A helical leucine, flanked by an aspartate and an alanine, lies at the centre of the site considered here. The target is a ribbon-helix-helix domain-containing protein, and the binder is a nanobody of 117 residues. All structures and binding outcomes described below are computed, and none is measured.

Target sequence: MRTQRKRSLSIAGHRTSVSLEEPFWTGLREIAAERNLPLTALIAEIDLARAEDNLSSALRLHVLAHYRAMAGRSA

Starting nanobody: QLQLVESGGGLVQAGGSLRLSCTASGSIGNAGWFRQGPGKEREFVAVIMSSGGNAYYVDSVKGRFTISRDNAKNTLYLQMNSLKSEDTAVYYCAARSASSSSGYSYWGKGTRVTVSS

Backbone model:
């Protein structure tokens, strides 16, 4: 299991640390690039949309859902 | 605790314009608009950041929609121009409370936009 990487972000006017395994950071950057958004804007979108999960969980689930949808298209 | 109320939805012909408003019961942080079209999952439309007021959009609305905020009125706006039938959806505003770094996002009940071709 890979080590989580902590990054500080400004969310809702507060500094917040988010820790994710590096493949999830890579996934988020790829998704952001596809959508022509800065990473911070993508994270703000996911944070707004989540309601129940903590932010790190919501980010991992977003990455997972993205790549599962891409795989399901070919099925 | 934070209550959001959207308004401004309606029926409009393609090529037309609408302005949506979302009034919050208190101060809001990062905030945005989402939409859910018939038979589709909810999708991101736009976000406006709490500091600096930077705004970001889904590609399909870029150049046509403008998100803005009036912090004195705790209100978000979405100006929608050059509307297309694909824009038909229920539009929801969502916001973080300005005082919370780890709380919930709050959602309005939505306002319906129908674009006829």

Numbering is sequential along each chain and follows no antibody scheme. The leucine, target L48, meets binder F34 and S105, while its neighbour D47 pairs with binder R96. The nanobody's framework lies along the same helix, and its second and third binding loops, CDR2 and CDR3, reach a target loop running from A12 to H14. Each candidate is built on and compared with the working design, the best sequence so far.

## Candidate 1: S105W

Binder S105, late in CDR3, rests against target L48 and hydrogen-bonds to the backbone of D47 and L48. Predicted binding after S105W is worse than that of the working design, so serine stays. The variant cannot be placed reliably on the target. A plausible explanation is that a bulky indole cannot approach the backbone as a small hydroxyl does.

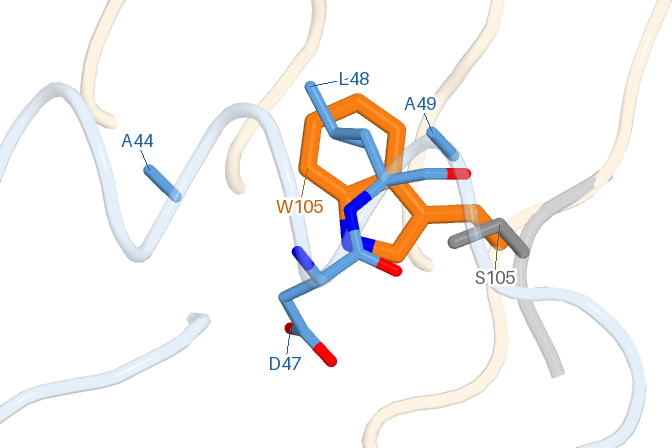
S105W laid onto the earlier pose, with the old side chain gray, the new one orange and target A44, D47, L48 and A49 blue. The close-ups each come from a single predicted structure, whose polar contacts are dashed; the text goes by what most predictions agree on, which may be fewer bonds.

## Candidate 2: S50W

In CDR2, binder S50 forms a hydrogen bond with the backbone of target G13. Per the model, S50W probably boosts affinity for the target, and it enters the working design.

The tryptophan lies against G13, while binder F34 loses contact with target E45 and binder S105 loses its hydrogen bond to target D47. Glycine leaves the backbone exposed, and covering it with a flat ring may outweigh those losses.

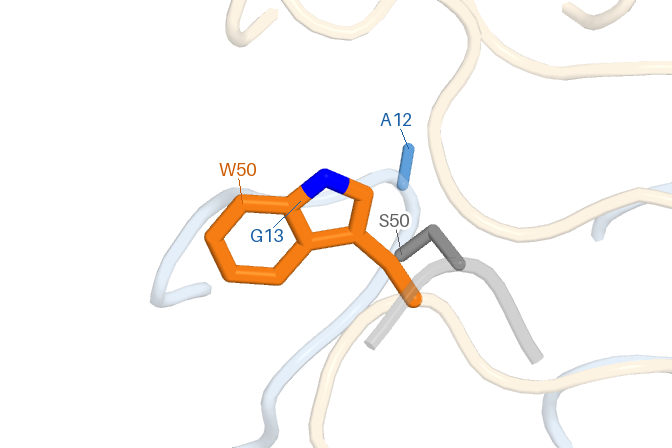
S50W beside target A12 and G13.

## Candidate 3: A95S

Binder A95, at the base of CDR3, only grazes target L48. In the A95S variant, the modelled association with the target is far weaker than in the working design, and alanine is retained. No dependable pose emerges to show why. The added hydroxyl may be costly to bury near a leucine, or it may disturb the footing of the loop.

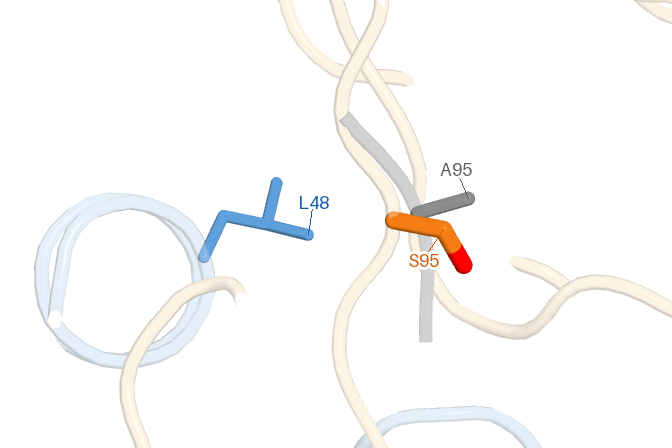
A95S laid onto the earlier pose, near target L48.

## Candidate 4: S100Y

Binder S100, in the middle of CDR3, makes marginal contact with target H14. Binding after S100Y is computed to be far worse than that of the working design, and the substitution is set aside.

The tyrosine reaches target H14 and D47, but binder Y104 loses its contact with target A51. The ring may gain its contacts by forcing the rest of the loop into a poorer arrangement.

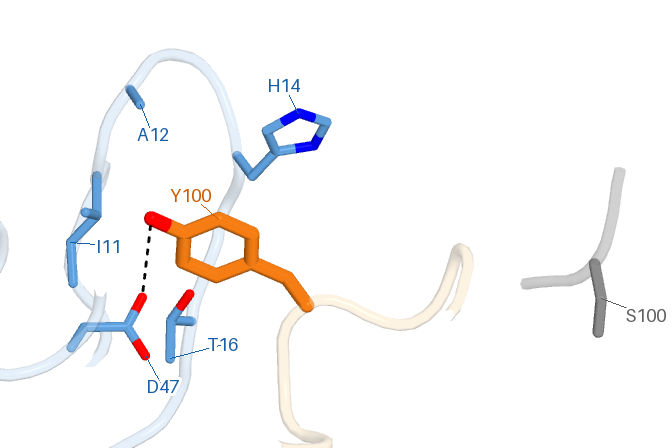
S100Y near target A12, H14 and D47, with the old binder laid onto the new pose.

## Candidate 5: W50S+Y104F

This pair restores serine in place of binder W50, which covers target G13, and removes the hydroxyl from CDR3 residue Y104, which leans on target A51. According to the model, W50S+Y104F probably lowers affinity by a large margin, and neither substitution is kept.

The variant's position on the target is uncertain. Giving up the earlier benefit of W50 likely contributes, but the share due to F104 cannot be separated out.

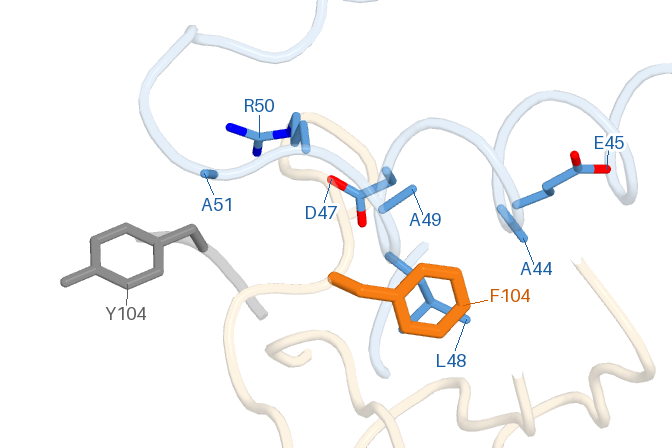
Y104F laid onto the earlier pose, near target D47, L48, R50 and A51.

## Candidate 6: S101A

Binder S101, in CDR3, has no persistent partner on the target in the working design. In the S101A variant, the predicted interaction is about as strong as before, and serine remains. The alanine just brushes target H14, and the unchanged result suggests that the hydroxyl contributes little here.

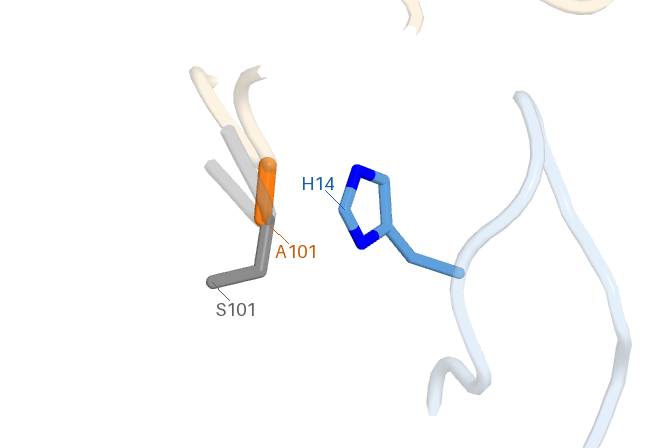
S101A beside target H14.

## Candidate 7: A95G

A95G removes the binder methyl group that lightly touches target L48. Modelled binding is worse than that of the working design, which keeps A95.

Glycine has the same faint contact with L48, so contacts alone do not explain the loss. Since serine also fares poorly, alanine may supply a small nonpolar filling that steadies the base of CDR3.

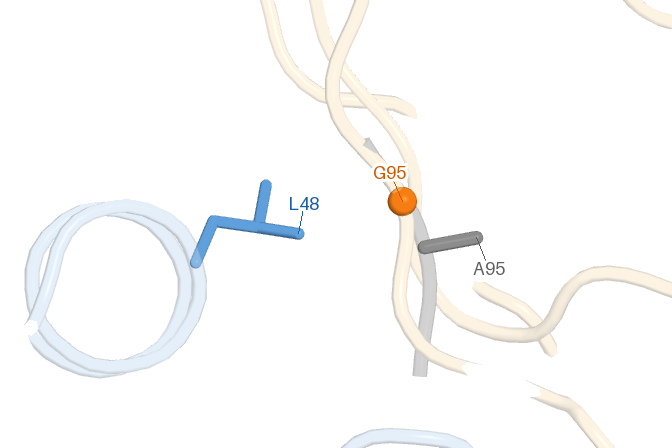
A95G beside target L48.

## Candidate 8: W50S+R96K

Binder W50, lying against target G13, returns to serine, and R96 in CDR3 becomes lysine. The arginine contacts target A12 and forms a salt bridge with D47, close to the like charge of target R50. Per the model, W50S+R96K probably raises affinity, and this candidate becomes the working design.

K96 keeps the salt bridge and adds a hydrogen bond to the D47 backbone, although target R50 remains near. Binder S50 only skims target A12 and G13, and binder Y104 leaves target A51. This sequence differs from the start by R96K alone, so its advantage over the start belongs to lysine, whose compact charged tip may fit D47 better.

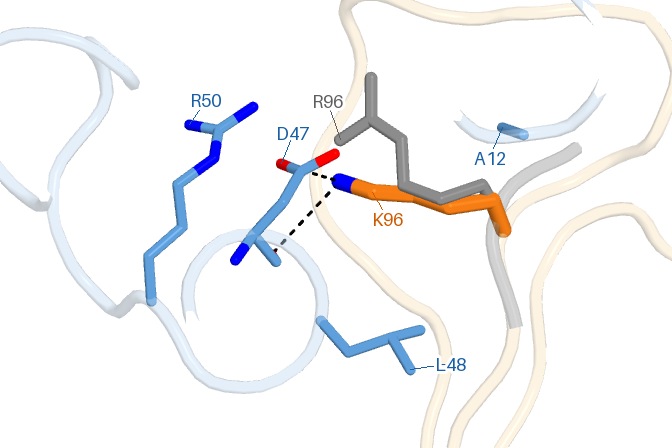
R96K among target A12, D47, L48 and R50.

## Candidate 9: K96R+S101N

Binder K96 engages both the side chain and backbone of target D47, and binder S101 now rests on target H14. In the K96R+S101N variant, the association is expected to be weaker than in the working design, and the pair is dropped.

Arginine preserves the salt bridge but not the backbone hydrogen bond, and N101 finds no stable partner. Binder F34 regains target E45, while binder Y104 loses the packing and hydrogen bond it has with target D53 in the working design. The result fits a preference for lysine, although asparagine may share the cost.

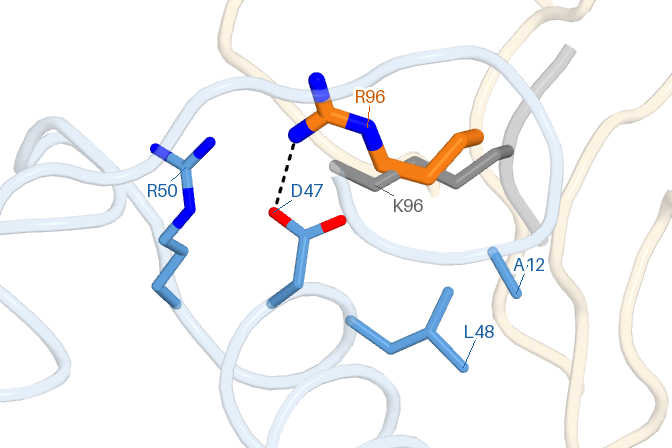
K96R among target A12, D47, L48 and R50.

## Candidate 10: S50A+S101G

Two binder serines lose their hydroxyls: S50, at the fringe of target A12 and G13, and S101, against target H14. Predicted binding after S50A+S101G is on par with that of the working design, which stays as it is.

A50 settles against target A12, whereas G101 makes no lasting contact. Either both substitutions matter little or a gain offsets a loss.

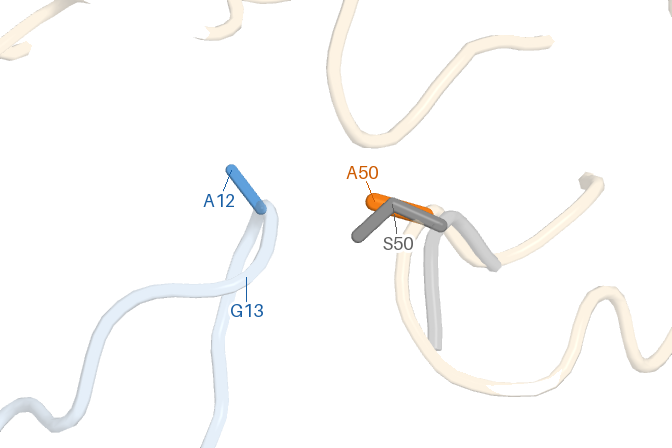
S50A beside target A12 and G13.

## Candidate 11: K96E+Y104H

This pair reverses the charge of binder K96, the partner of target D47, and replaces binder Y104, which touches and hydrogen-bonds to target D53. The model indicates that K96E+Y104H probably lowers affinity, and neither substitution is carried forward.

E96 contacts target L48 but places a negative charge beside D47, and H104 has no consistent target contact. Exchanging a salt bridge for repulsion is a likely cause, though the two effects are not isolated.

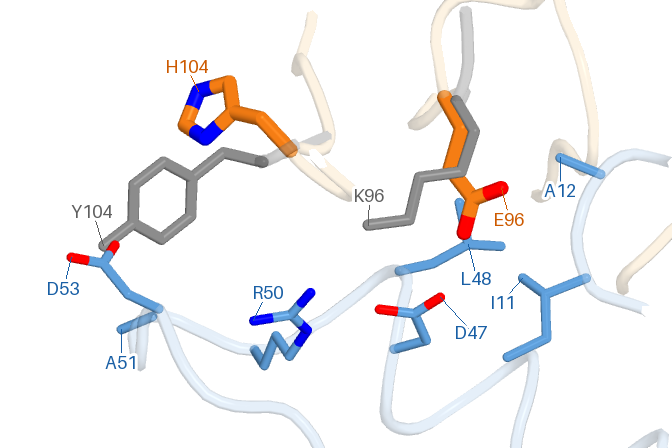
K96E+Y104H near target D47, L48, R50 and D53.

## Candidate 12: S100Y

Tyrosine again replaces binder S100, which now has no regular contact with the target. In this S100Y variant, the computed interaction is about as strong as in the working design, and serine is kept.

Y100 lies against target A12 and H14, where in candidate 4 it meets H14 and D47. The two backgrounds differ at binder positions 50 and 96, which may alter where the ring can sit. In neither does the added contact bring a predicted gain.

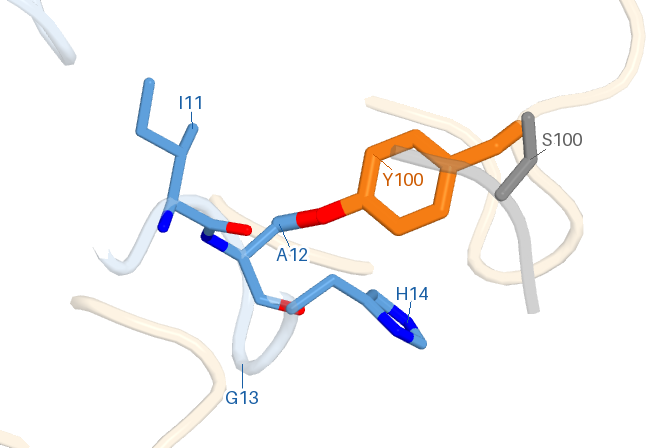
S100Y beside target I11, A12, G13 and H14.

## Candidate 13: Y104W

Y104W enlarges the binder ring that rests on target D53 and hydrogen-bonds to it. Binding is predicted to be far worse than that of the working design, so tryptophan is not adopted. The model offers no trustworthy arrangement of the complex. The indole may be too large for the space between CDR3 and the target.

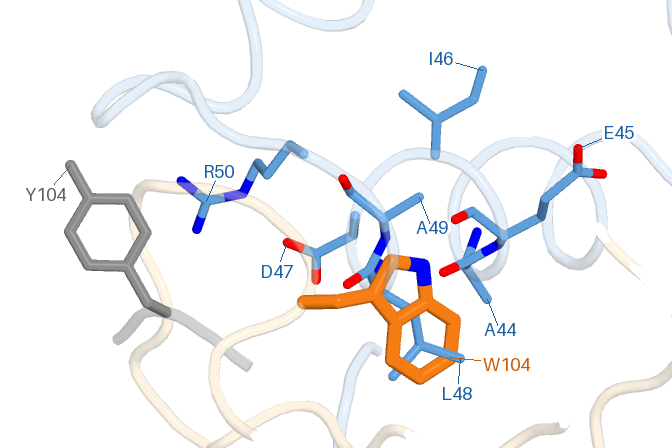
Y104W laid onto the earlier pose, near target D47, L48, A49 and R50.

## Candidate 14: Y104S

Y104S replaces the same binder tyrosine, the partner of target D53, with a short polar side chain. Per the model, the substitution probably boosts affinity, and it joins K96 in the working design.

S104 scarcely reaches D53, while binder K62, in the framework, gains a hydrogen bond to the backbone of target N36. Removing the ring may let the nanobody seat itself better. This reading fits the absence of any gain among the candidates carrying other rings here, although phenylalanine and histidine appear only in pairs.

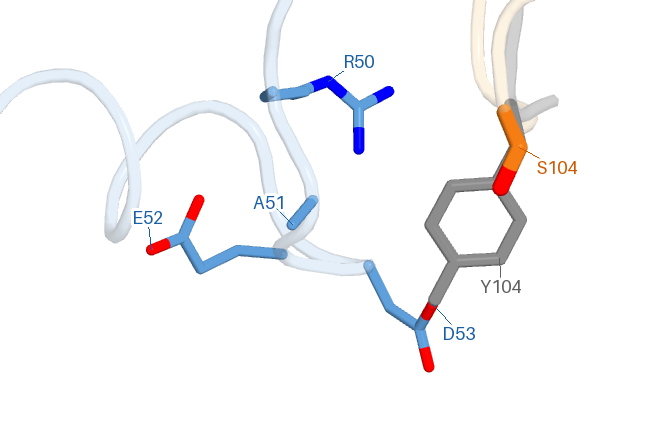
Y104S beside target R50, A51, E52 and D53.

## Candidate 15: G32R

Binder G32, at the end of the first binding loop, lies just within reach of target L48. In the G32R variant, the modelled association is far weaker than in the working design, and glycine stays. No bound pose is predicted with confidence. A long, charged side chain probably has no room where the leucine meets the nanobody.

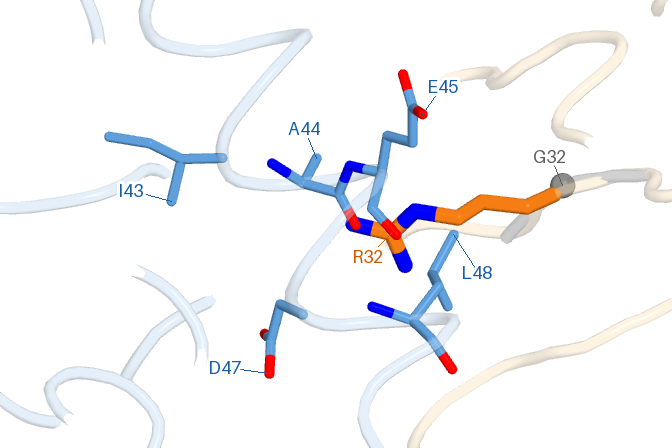
G32R laid onto the earlier pose, near target A44, E45, D47 and L48.

## Candidate 16: G103Q+S105Y

Two small CDR3 residues grow together: G103, which grazes target R50, and S105, which touches target L48 and hydrogen-bonds to its backbone. Computed binding after G103Q+S105Y is far worse than that of the working design, and both substitutions are discarded.

The new contacts cannot be assigned reliably. As with S105W, a ring may crowd L48, but losing the flexibility of G103 could also matter.

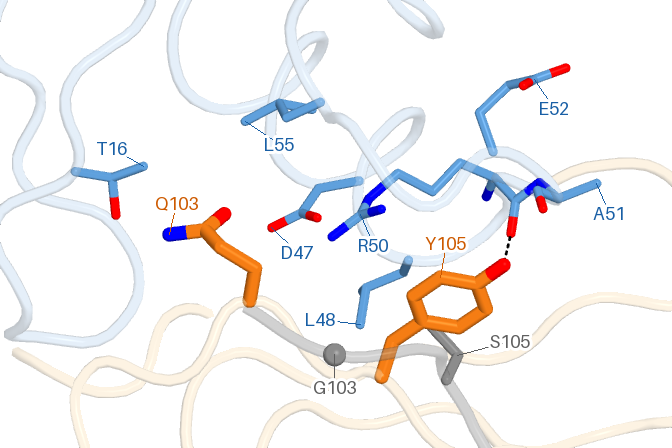
G103Q+S105Y near target D47, L48, R50 and A51.

## Candidate 17: S101D

S101D introduces a negative charge where the binder rests on target H14. By the model's estimate, it probably leaves affinity about the same, and serine is retained.

Aspartate keeps the H14 contact and adds a hydrogen bond to the backbone of target R15. The cost of drawing a carboxylate partly out of water may cancel the benefit of that bond.

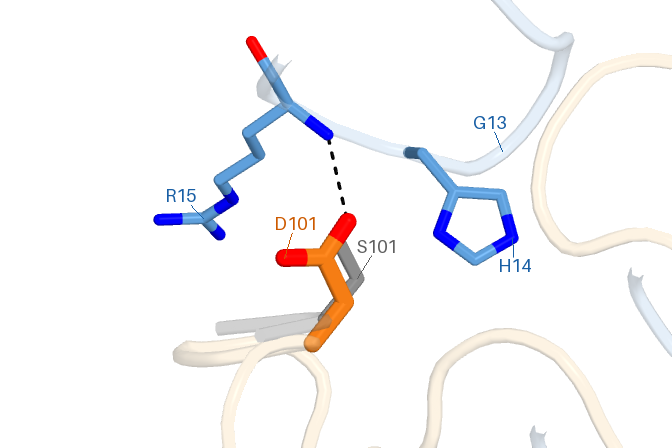
S101D beside target G13, H14 and R15.

## The resulting design and the preferences of the site

The best design overall is candidate 14, which carries R96K+Y104S relative to the start. Its predicted binding is far better than that of the starting nanobody, and its interface is modelled with moderate confidence.

Final sequence: QLQLVESGGGLVQAGGSLRLSCTASGSIGNAGWFRQGPGKEREFVAVIMSSGGNAYYVDSVKGRFTISRDNAKNTLYLQMNSLKSEDTAVYYCAAKSASSSSGSSYWGKGTRVTVSS

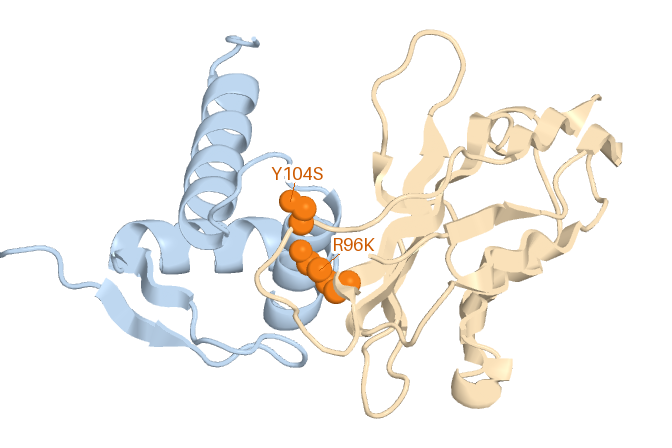
The final complex, with the target pale blue, the binder pale orange and the side chains of R96K+Y104S as orange spheres.

The predictions favor a binder that fits closely around target L48 and its helix. Aromatic and nonpolar side chains provide the packing: binder F34 on target L48 and A49, W107 on A49, F44 on E45, M49 on A44, and Y56 on P38 and A41. At the edges, binder D59 and K62 hydrogen-bond to target N36, binder N30 to target A12, and the backbone of binder S102 to target R50. None of these binder positions is varied, so their roles rest on the modelled structure alone.

Among the varied binder positions, the predictions favor lysine at 96 to engage target D47, serine at 104, and the small residues G32, A95 and S105 around target L48. Position 101 tolerates alanine or aspartate without gain, and tryptophan at 50 helps alongside R96 but is untested with K96. They disfavor bulk at 32 and 105, tryptophan at 104, serine or glycine at 95 and, on the evidence of one paired substitution, a negative charge facing target D47.